The target was a toxin of the RelE/ParE family, from a type II toxin-antitoxin system of Bacteroidota. The site comprised its N-terminal strand and the neighbouring helices, and the binder was a nanobody. All structures and binding outcomes described here were computed, not measured.

Target sequence: MEYEIILHPEAEKEYLKACVWYEKKVVGLGHRFKNAVLEQLQLIKEKPEHYPVKKRNYRESNVDIFPYLVVYKVNKERGFIYIVSIFHTSKNPKKKYRT

Starting nanobody, numbered sequentially rather than by an antibody scheme: QVQLQESGGGLVQAGDSLRLSCTTSGSSLSNYGMGWFRQAPGEEREFGASIGRLGLTYYADSVKGRFTISRDNAKNTVYLQMNSLKAEDTAVYYCAAVRSYSLTKLESYRYWGQGTQVTVSS

Here is the predicted structure of the unmutated complex.
Amino acid sequence: MEYEIILHPEAEKEYLKACVWYEKKVVGLGHRFKNAVLEQLQLIKEKPEHYPVKKRNYRESNVDIFPYLVVYKVNKERGFIYIVSIFHTSKNPKKKYRT
Amino acid sequence: QVQLQESGGGLVQAGDSLRLSCTTSGSSLSNYGMGWFRQAPGEEREFGASIGRLGLTYYADSVKGRFTISRDNAKNTVYLQMNSLKAEDTAVYYCAAVRSYSLTKLESYRYWGQGTQVTVSS
């Protein structure tokens, strides 16, 4: 059975804010950022344990080209992957992990 | 309250392709995760494919690699491209909408179309 991705509401806000920010910088760049994030989420869904555990049960995966990390947890029993943040690498690293 | 209408079903031969459409009205497609489910006579309705608000897709193993779900929020339309059809794909295909998780569980979907028949002859 395929894992299902569930975004924390704050991770969704981070993602949407970044999409808008990049699109304001260059027309089409928000779309490129969206595609890069979706491709990374698809890779995580296919191989959720491929990417390293950094703290407790949190795993981190880079978004290709962009300075963002996908921070997530895997619930094997329920078949869910919880995306806790889509985090800009220049921000305070203590804000990566949510409760 | 969102209303869903499927179209594009019909009779085709094994190996053919067919594209189903689902149009939404009464609410914006952008508010929903969307799914295609199917039901053969005498069978339970089963998951086929779904697509989330952000564009992530999910497929039943029986259709993975052959079916592609997509959405066009500007046209309030979700598509199911069905390639390499088999007799086993014969069913009524239902479009469905959900506001929350899960995108793959039938019981999560609150809004349903009336269905469109797909018949694949060998």

At the outset, CDR2 lay against target Ile5, Leu7, Tyr15 and Lys45, and its Arg53 formed a salt bridge with target Glu12. CDR3 touched target Glu4 and Ile6, while framework Lys64 paired with target Glu2.

The first mutant was L54I/Y101Q/T104Y. In CDR2, Leu54 had rested on target Leu7 and Tyr15; in CDR3, Tyr101 had rested on target Ile6, and Thr104 had grazed target Glu4. The combination was predicted to be beneficial and became the best design so far. Ile54 additionally reached target Glu12 and Leu38, Gln101 kept Ile6 and hydrogen-bonded to the Leu7 backbone, and Tyr104 met target Met1. Together these probably outweighed a lost hydrogen bond from binder Ser102 to Glu4.

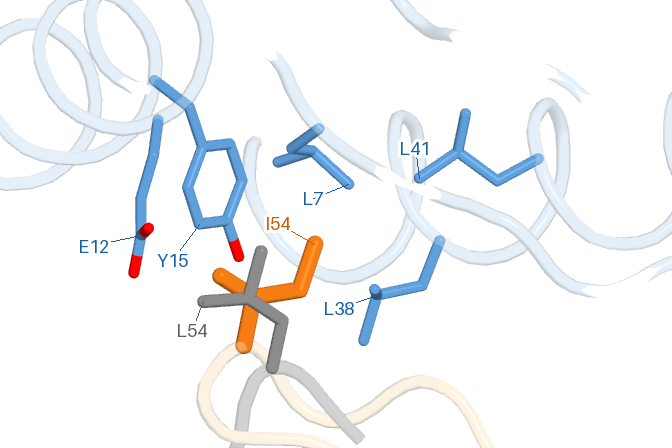
L54I beside target Leu7, Glu12, Tyr15 and Leu38, with the old side chain gray, the new one orange and target residues blue. In every panel, a dashed line is a polar contact in that particular model; the text counts only contacts that most of the models share.

I54V/Y104W altered the isoleucine lying among target Leu7, Glu12, Tyr15 and Leu38, and the tyrosine on target Met1. It ranked worse. Valine gained a backbone hydrogen bond to Tyr15 but fell short of Leu38, and tryptophan left Met1. Either loss of packing could have been responsible.

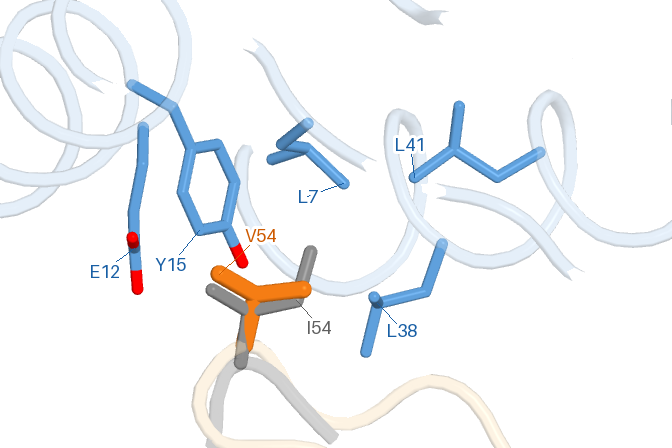
I54V with target Leu7, Glu12, Tyr15 and Leu38.

Next came I54L/V98G/S102D. Besides Ile54, it changed Val98, which had no lasting target contact, and Ser102, which brushed target Glu4. The result was a large predicted loss, with no reliable binding pose. Aspartate may have repelled Glu4, or glycine may have loosened the base of CDR3.

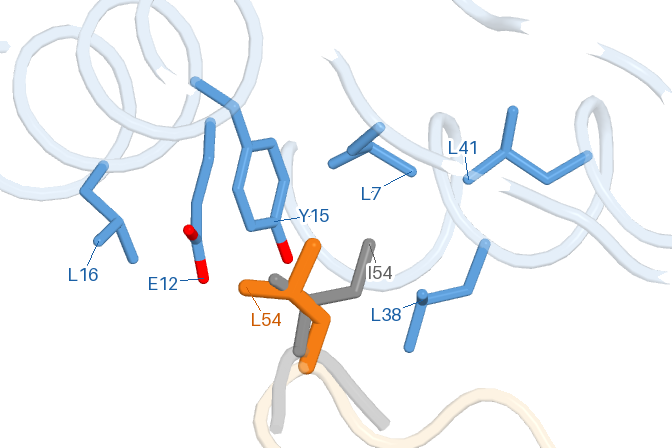
I54L among target Leu7, Glu12, Tyr15 and Leu38.

In Y58H/Q101G, both original residues had gripped the target's backbone: Tyr58 at Ile5, while lying against Glu4 and Lys45, and Gln101 at Leu7, while lying against Ile6. Predicted binding was reduced. Histidine only skimmed Ile5 and Lys45, and glycine made no stable contact. Binder Ser102 recovered its bond to Glu4, but this apparently could not make up for losing both anchors.

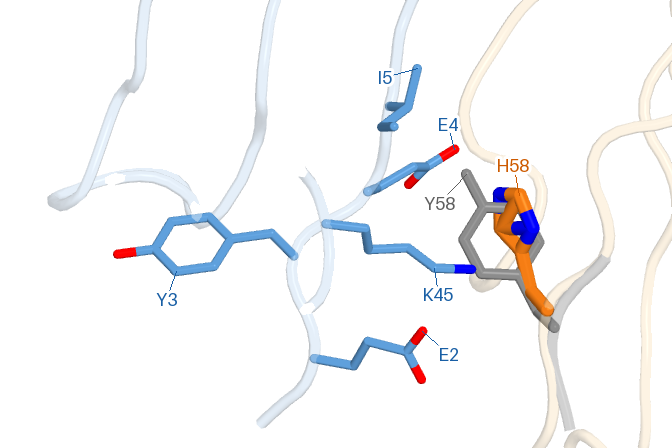
Y58H near target Glu4, Ile5 and Lys45.

I54L/L56K paired leucine at the Ile54 position with a replacement of Leu56, which had sat on target Ile5. This mutant ranked far worse and could not be placed with confidence. A plausible cause was putting a positive charge against hydrophobic Ile5, close to target Lys45.

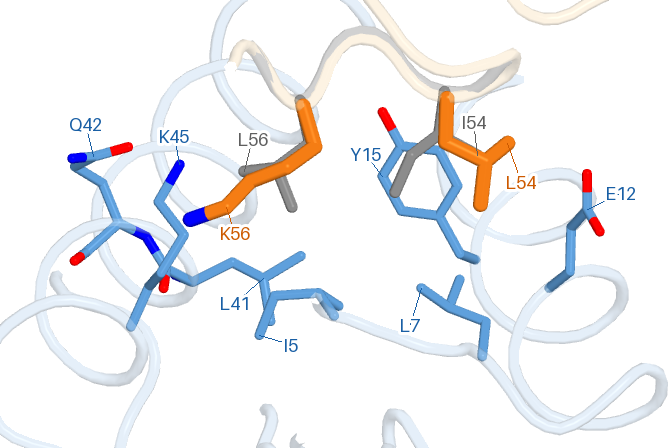
I54L/L56K laid onto the earlier design's pose, with target Ile5, Leu7, Tyr15 and Lys45.

S102H/L103F/Y104R rewrote a stretch of CDR3 in which Ser102 had grazed target Glu4, the Leu103 backbone had bonded to it, and Tyr104 had covered target Met1. It was predicted to be neutral and was not kept. Arg104 formed salt bridges with target Glu2 and Glu4, but binder Lys64 lost its bridge to Glu2 and position 103 lost its hydrogen bond. The gains and losses seemed to cancel.

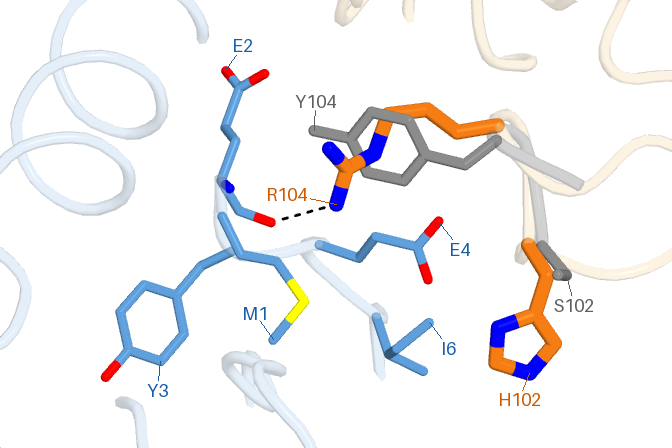
Y104R and S102H near target Met1, Glu2, Glu4 and Ile6.

G55Y/Y58K replaced a glycine just touching target Leu38 and the tyrosine bonded to the target Ile5 backbone. Predicted binding was sharply reduced, and no dependable pose emerged. Lysine would have removed the ring and faced target Lys45 with a like charge, while a bulky residue at 55 might have distorted CDR2.

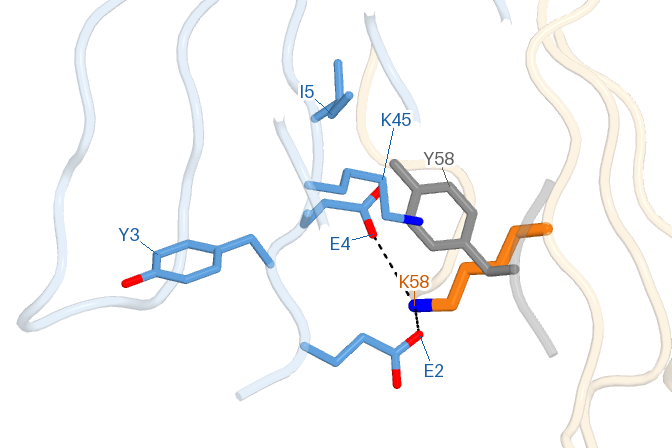
Y58K beside target Glu4, Ile5 and Lys45.

In S102R/L106P, the serine had only a marginal contact with target Glu4, and the leucine had no steady one. This mutant ranked better and became the best design so far. Arg102 formed a salt bridge with Glu4 and lay against target Phe80, and binder Tyr104 gained a hydrogen bond to target Glu2. Arginine's long, charged side chain suited this mixed surface, although Pro106, still without steady contact, might have helped by stiffening the loop.

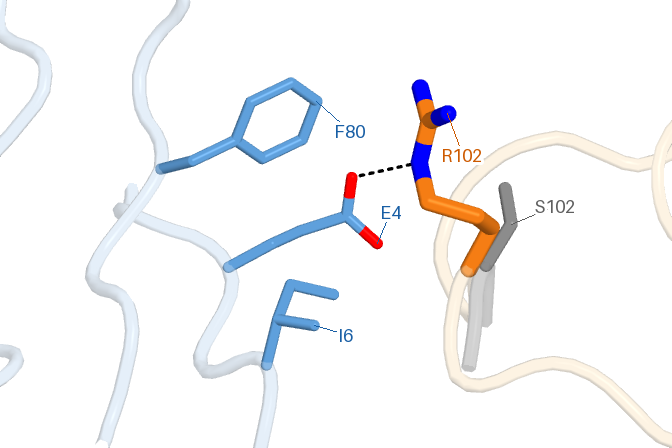
S102R with target Glu4, Ile6 and Phe80.

I54L/Y104G changed the isoleucine spanning target Leu7 to Leu38 and the tyrosine now engaging target Glu2 and Glu4. It was predicted to be deleterious. Leucine held only Glu12 and Tyr15, and glycine offered just a backbone hydrogen bond to Glu4. Thinner packing in both places was the likely cost.

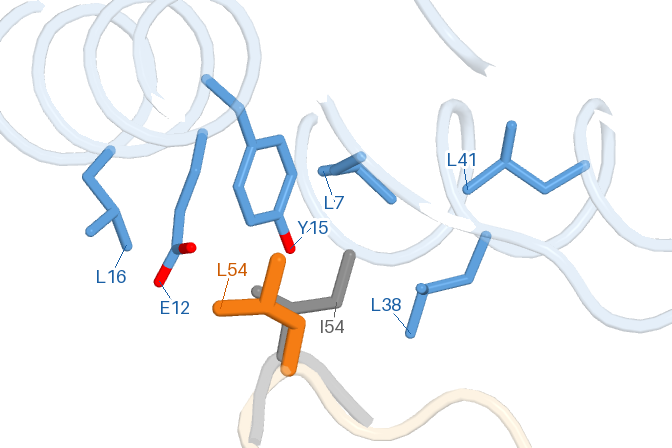
I54L near target Leu7, Glu12, Tyr15 and Leu38.

G55R/Y59R involved two CDR2 residues at the fringe, Gly55 by target Leu38 and Tyr59 by target Glu2. A predicted loss followed. Arg55 hydrogen-bonded to target Asn35 and leaned on Leu38, which met binder Leu56 but parted from binder Ile54. Arg59 hardly engaged Glu2. The new contacts may have come at the expense of the isoleucine's fit.

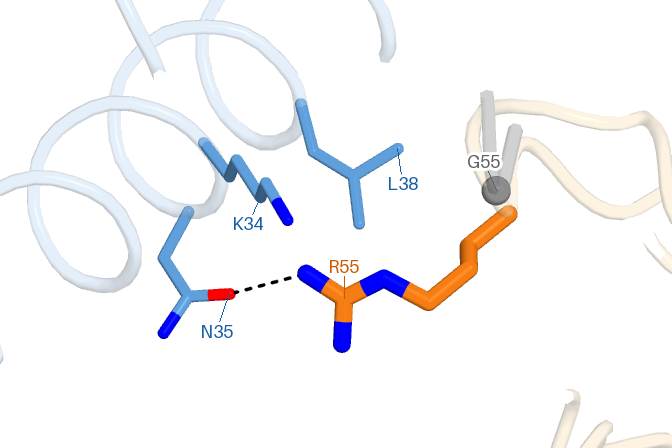
G55R beside target Lys34, Asn35 and Leu38.

G55Q/R102W changed that same glycine and the arginine paired with target Glu4. It ranked worse. Glutamine merely brushed target Lys34. Tryptophan covered target Glu4, Ile6 and Phe80, but the salt bridge was gone, as was a bond from binder Tyr104 to target Glu2. This suggested that bulk could not substitute for charge, though changing the glycine could also have hurt.

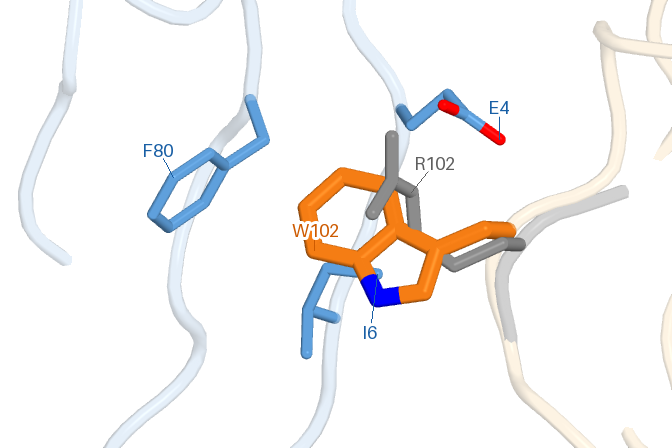
R102W against target Glu4, Ile6 and Phe80.

R53Y/Y58W replaced the salt-bridge partner of target Glu12 and the tyrosine bonded to target Ile5. The pair was predicted to be strongly deleterious, leaving no credible pose. Tyrosine at 53 could not supply the charge, and tryptophan at 58 lacked the hydroxyl and was perhaps too large.

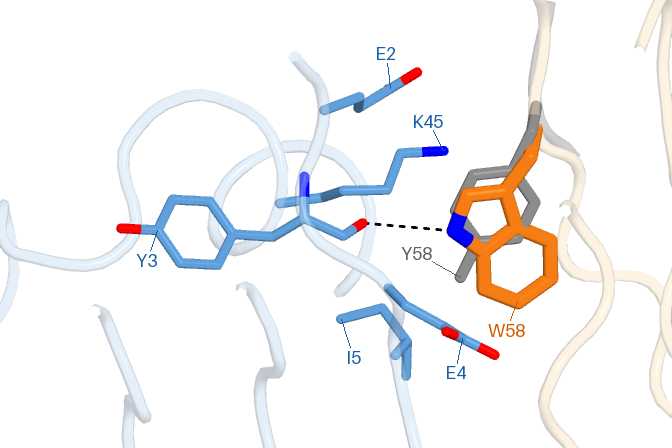
Y58W near target Glu4, Ile5 and Lys45.

In L56M/S108N, Leu56 had packed against target Ile5, while Ser108 had no persistent contact. Predicted binding was improved, making this the best design so far. Met56 kept Ile5 and extended to target Leu38, Leu41 and Lys45. Binder Phe47 also settled on target Met1, and Arg102 on target Glu4 and Ile6. Since Asn108 made no steady contact, flexible methionine filling the space between strand and helix was the likelier explanation.

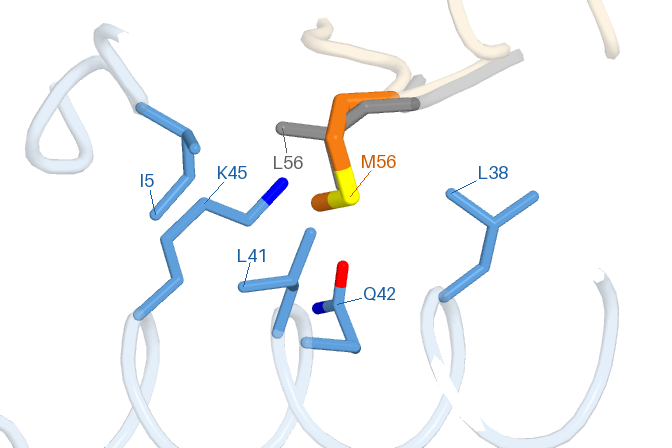
L56M among target Ile5, Leu38, Leu41 and Lys45.

M56L/Q101Y/Y104T restored three starting residues, replacing that methionine, the glutamine bonded to target Leu7, and the tyrosine over target Met1, Glu2 and Glu4. It ranked far worse. Leucine reached only Ile5 and Leu41, and threonine made just a backbone bond to Glu4. Tyr101 exchanged the Leu7 hydrogen bond for one to target Glu12. The shrunken packing at 56 and 104 probably contributed.

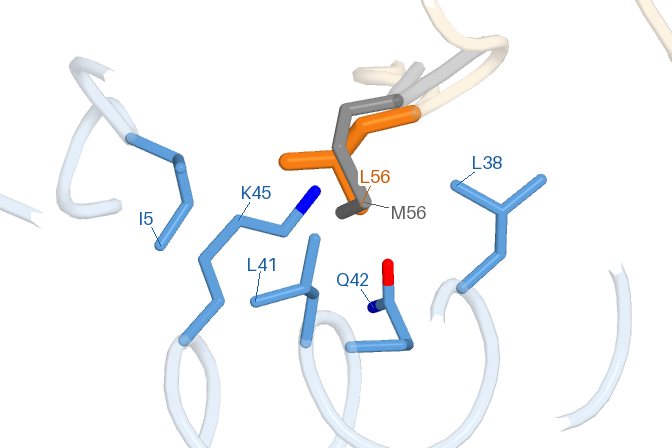
M56L with target Ile5, Leu38, Leu41 and Lys45.

R53N/Y104W altered the arginine paired with target Glu12 and the tyrosine at the target's N-terminus. The predicted loss was large. Asparagine still hydrogen-bonded to Glu12, but without a charge. Tryptophan lay on target Glu2 and Glu4 yet gave up Met1 and the bond to the Glu2 backbone. Both replacements appeared to be weaker substitutes.

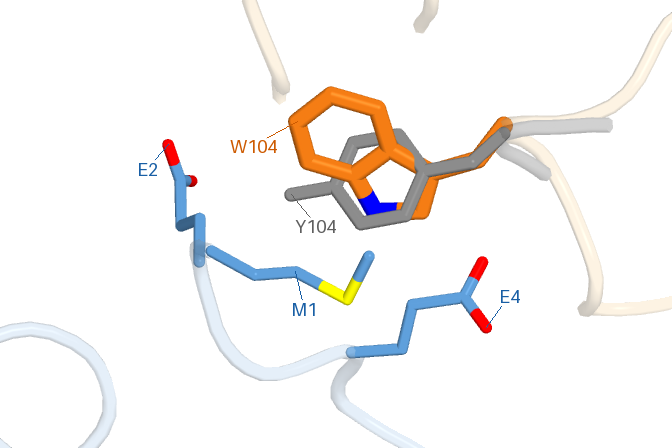
Y104W near target Met1, Glu2 and Glu4.

T57I/Y58N/L103Y changed Thr57, whose backbone bonded to target Lys45, the tyrosine anchored on target Ile5, and Leu103, whose backbone bonded to target Glu4. Predicted binding was greatly reduced. Tyr103 preserved its backbone bond, but Ile57 lost its own. Asn58 bonded to Lys45 while abandoning Glu4 and Ile5, which pointed to CDR2 as the probable source of the damage.

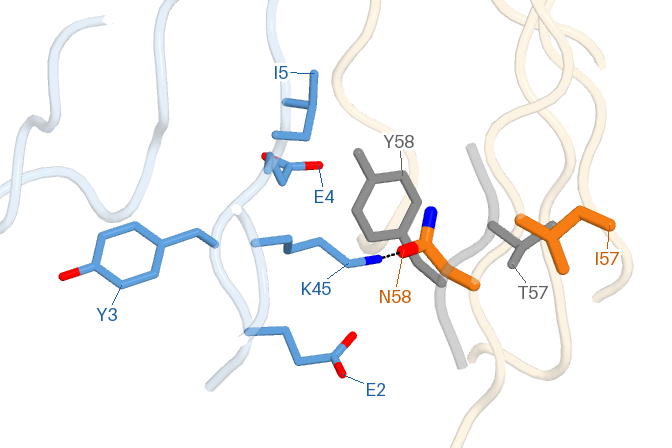
Y58N and T57I beside target Glu4, Ile5 and Lys45.

I54L/M56T replaced both hydrophobic CDR2 residues that touched target Leu38. It was predicted to be highly deleterious. Leucine retained target Leu7, Glu12 and Tyr15, and threonine retained only target Ile5. Neither reached Leu38, presumably leaving that helix poorly covered.

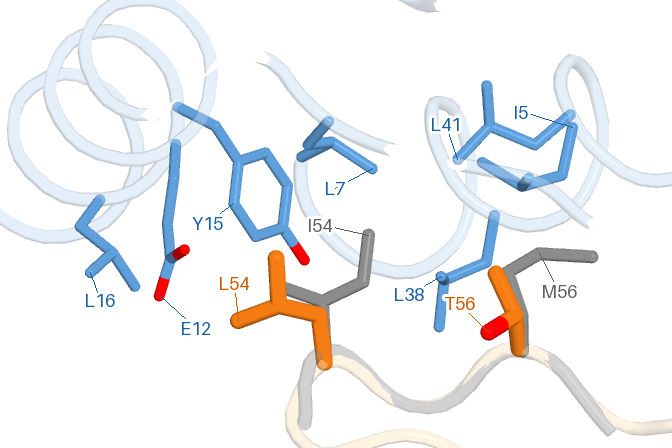
I54L/M56T with target Ile5, Leu7, Tyr15, Leu38 and Leu41.

M56T/Y104V changed the methionine spanning target Ile5, Leu38, Leu41 and Lys45, and the tyrosine on target Met1, Glu2 and Glu4. It ranked worse. Threonine again held only Ile5, and valine scarcely met Glu4. The drop was milder than with I54L/M56T, perhaps because binder Ile54 remained.

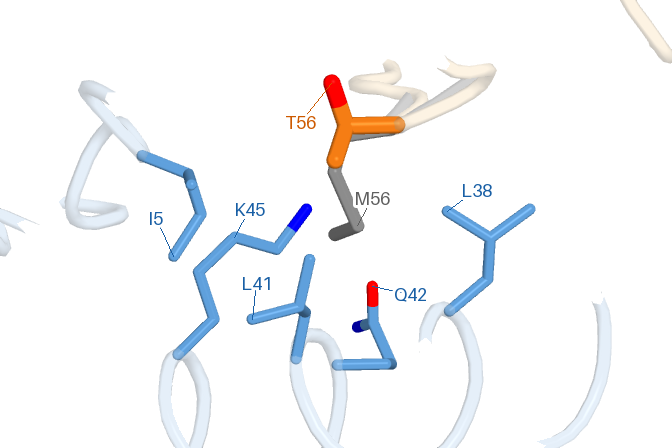
M56T near target Ile5, Leu38, Leu41 and Lys45.

The best design overall thus carried L54I/L56M/Q101 in place of Tyr101, together with S102R/T104Y/L106P/S108N. It ranked far better than the start and had a confidently predicted interface.

Final sequence: QVQLQESGGGLVQAGDSLRLSCTTSGSSLSNYGMGWFRQAPGEEREFGASIGRIGMTYYADSVKGRFTISRDNAKNTVYLQMNSLKAEDTAVYYCAAVRSQRLYKPENYRYWGQGTQVTVSS

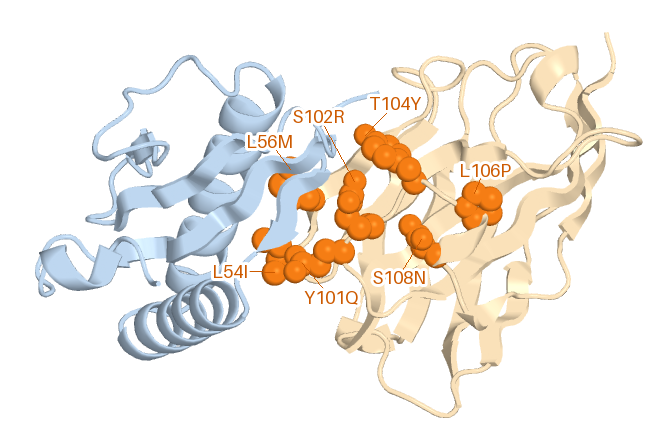
The whole final complex, with the target pale blue, the binder pale orange and side chains differing from the start as orange spheres.

So what did this target want? Replacements always came in groups, so each preference is an inference. In CDR2, the predictions favored hydrophobic side chains that reached target Leu38: isoleucine at 54, also covering Leu7 and Tyr15, and methionine at 56, also covering Ile5 and Leu41. They favored positive charge opposite the target's glutamates, with binder Arg53 at Glu12 and Arg102 at Glu4. Along the target's first strand, they favored packing combined with backbone hydrogen bonds, from binder Tyr58 to Ile5, Gln101 to Leu7 and Tyr104 to Glu2. Backbone bonds from binder Thr57 to target Lys45 and Leu103 to target Glu4 completed the interface.

The predictions argued against short or charged residues at binder position 56, small ones or tryptophan at 104, and an acid at 102. Every mutant that gave up Arg53, Gly55 or Tyr58 ranked worse, even when it made new contacts.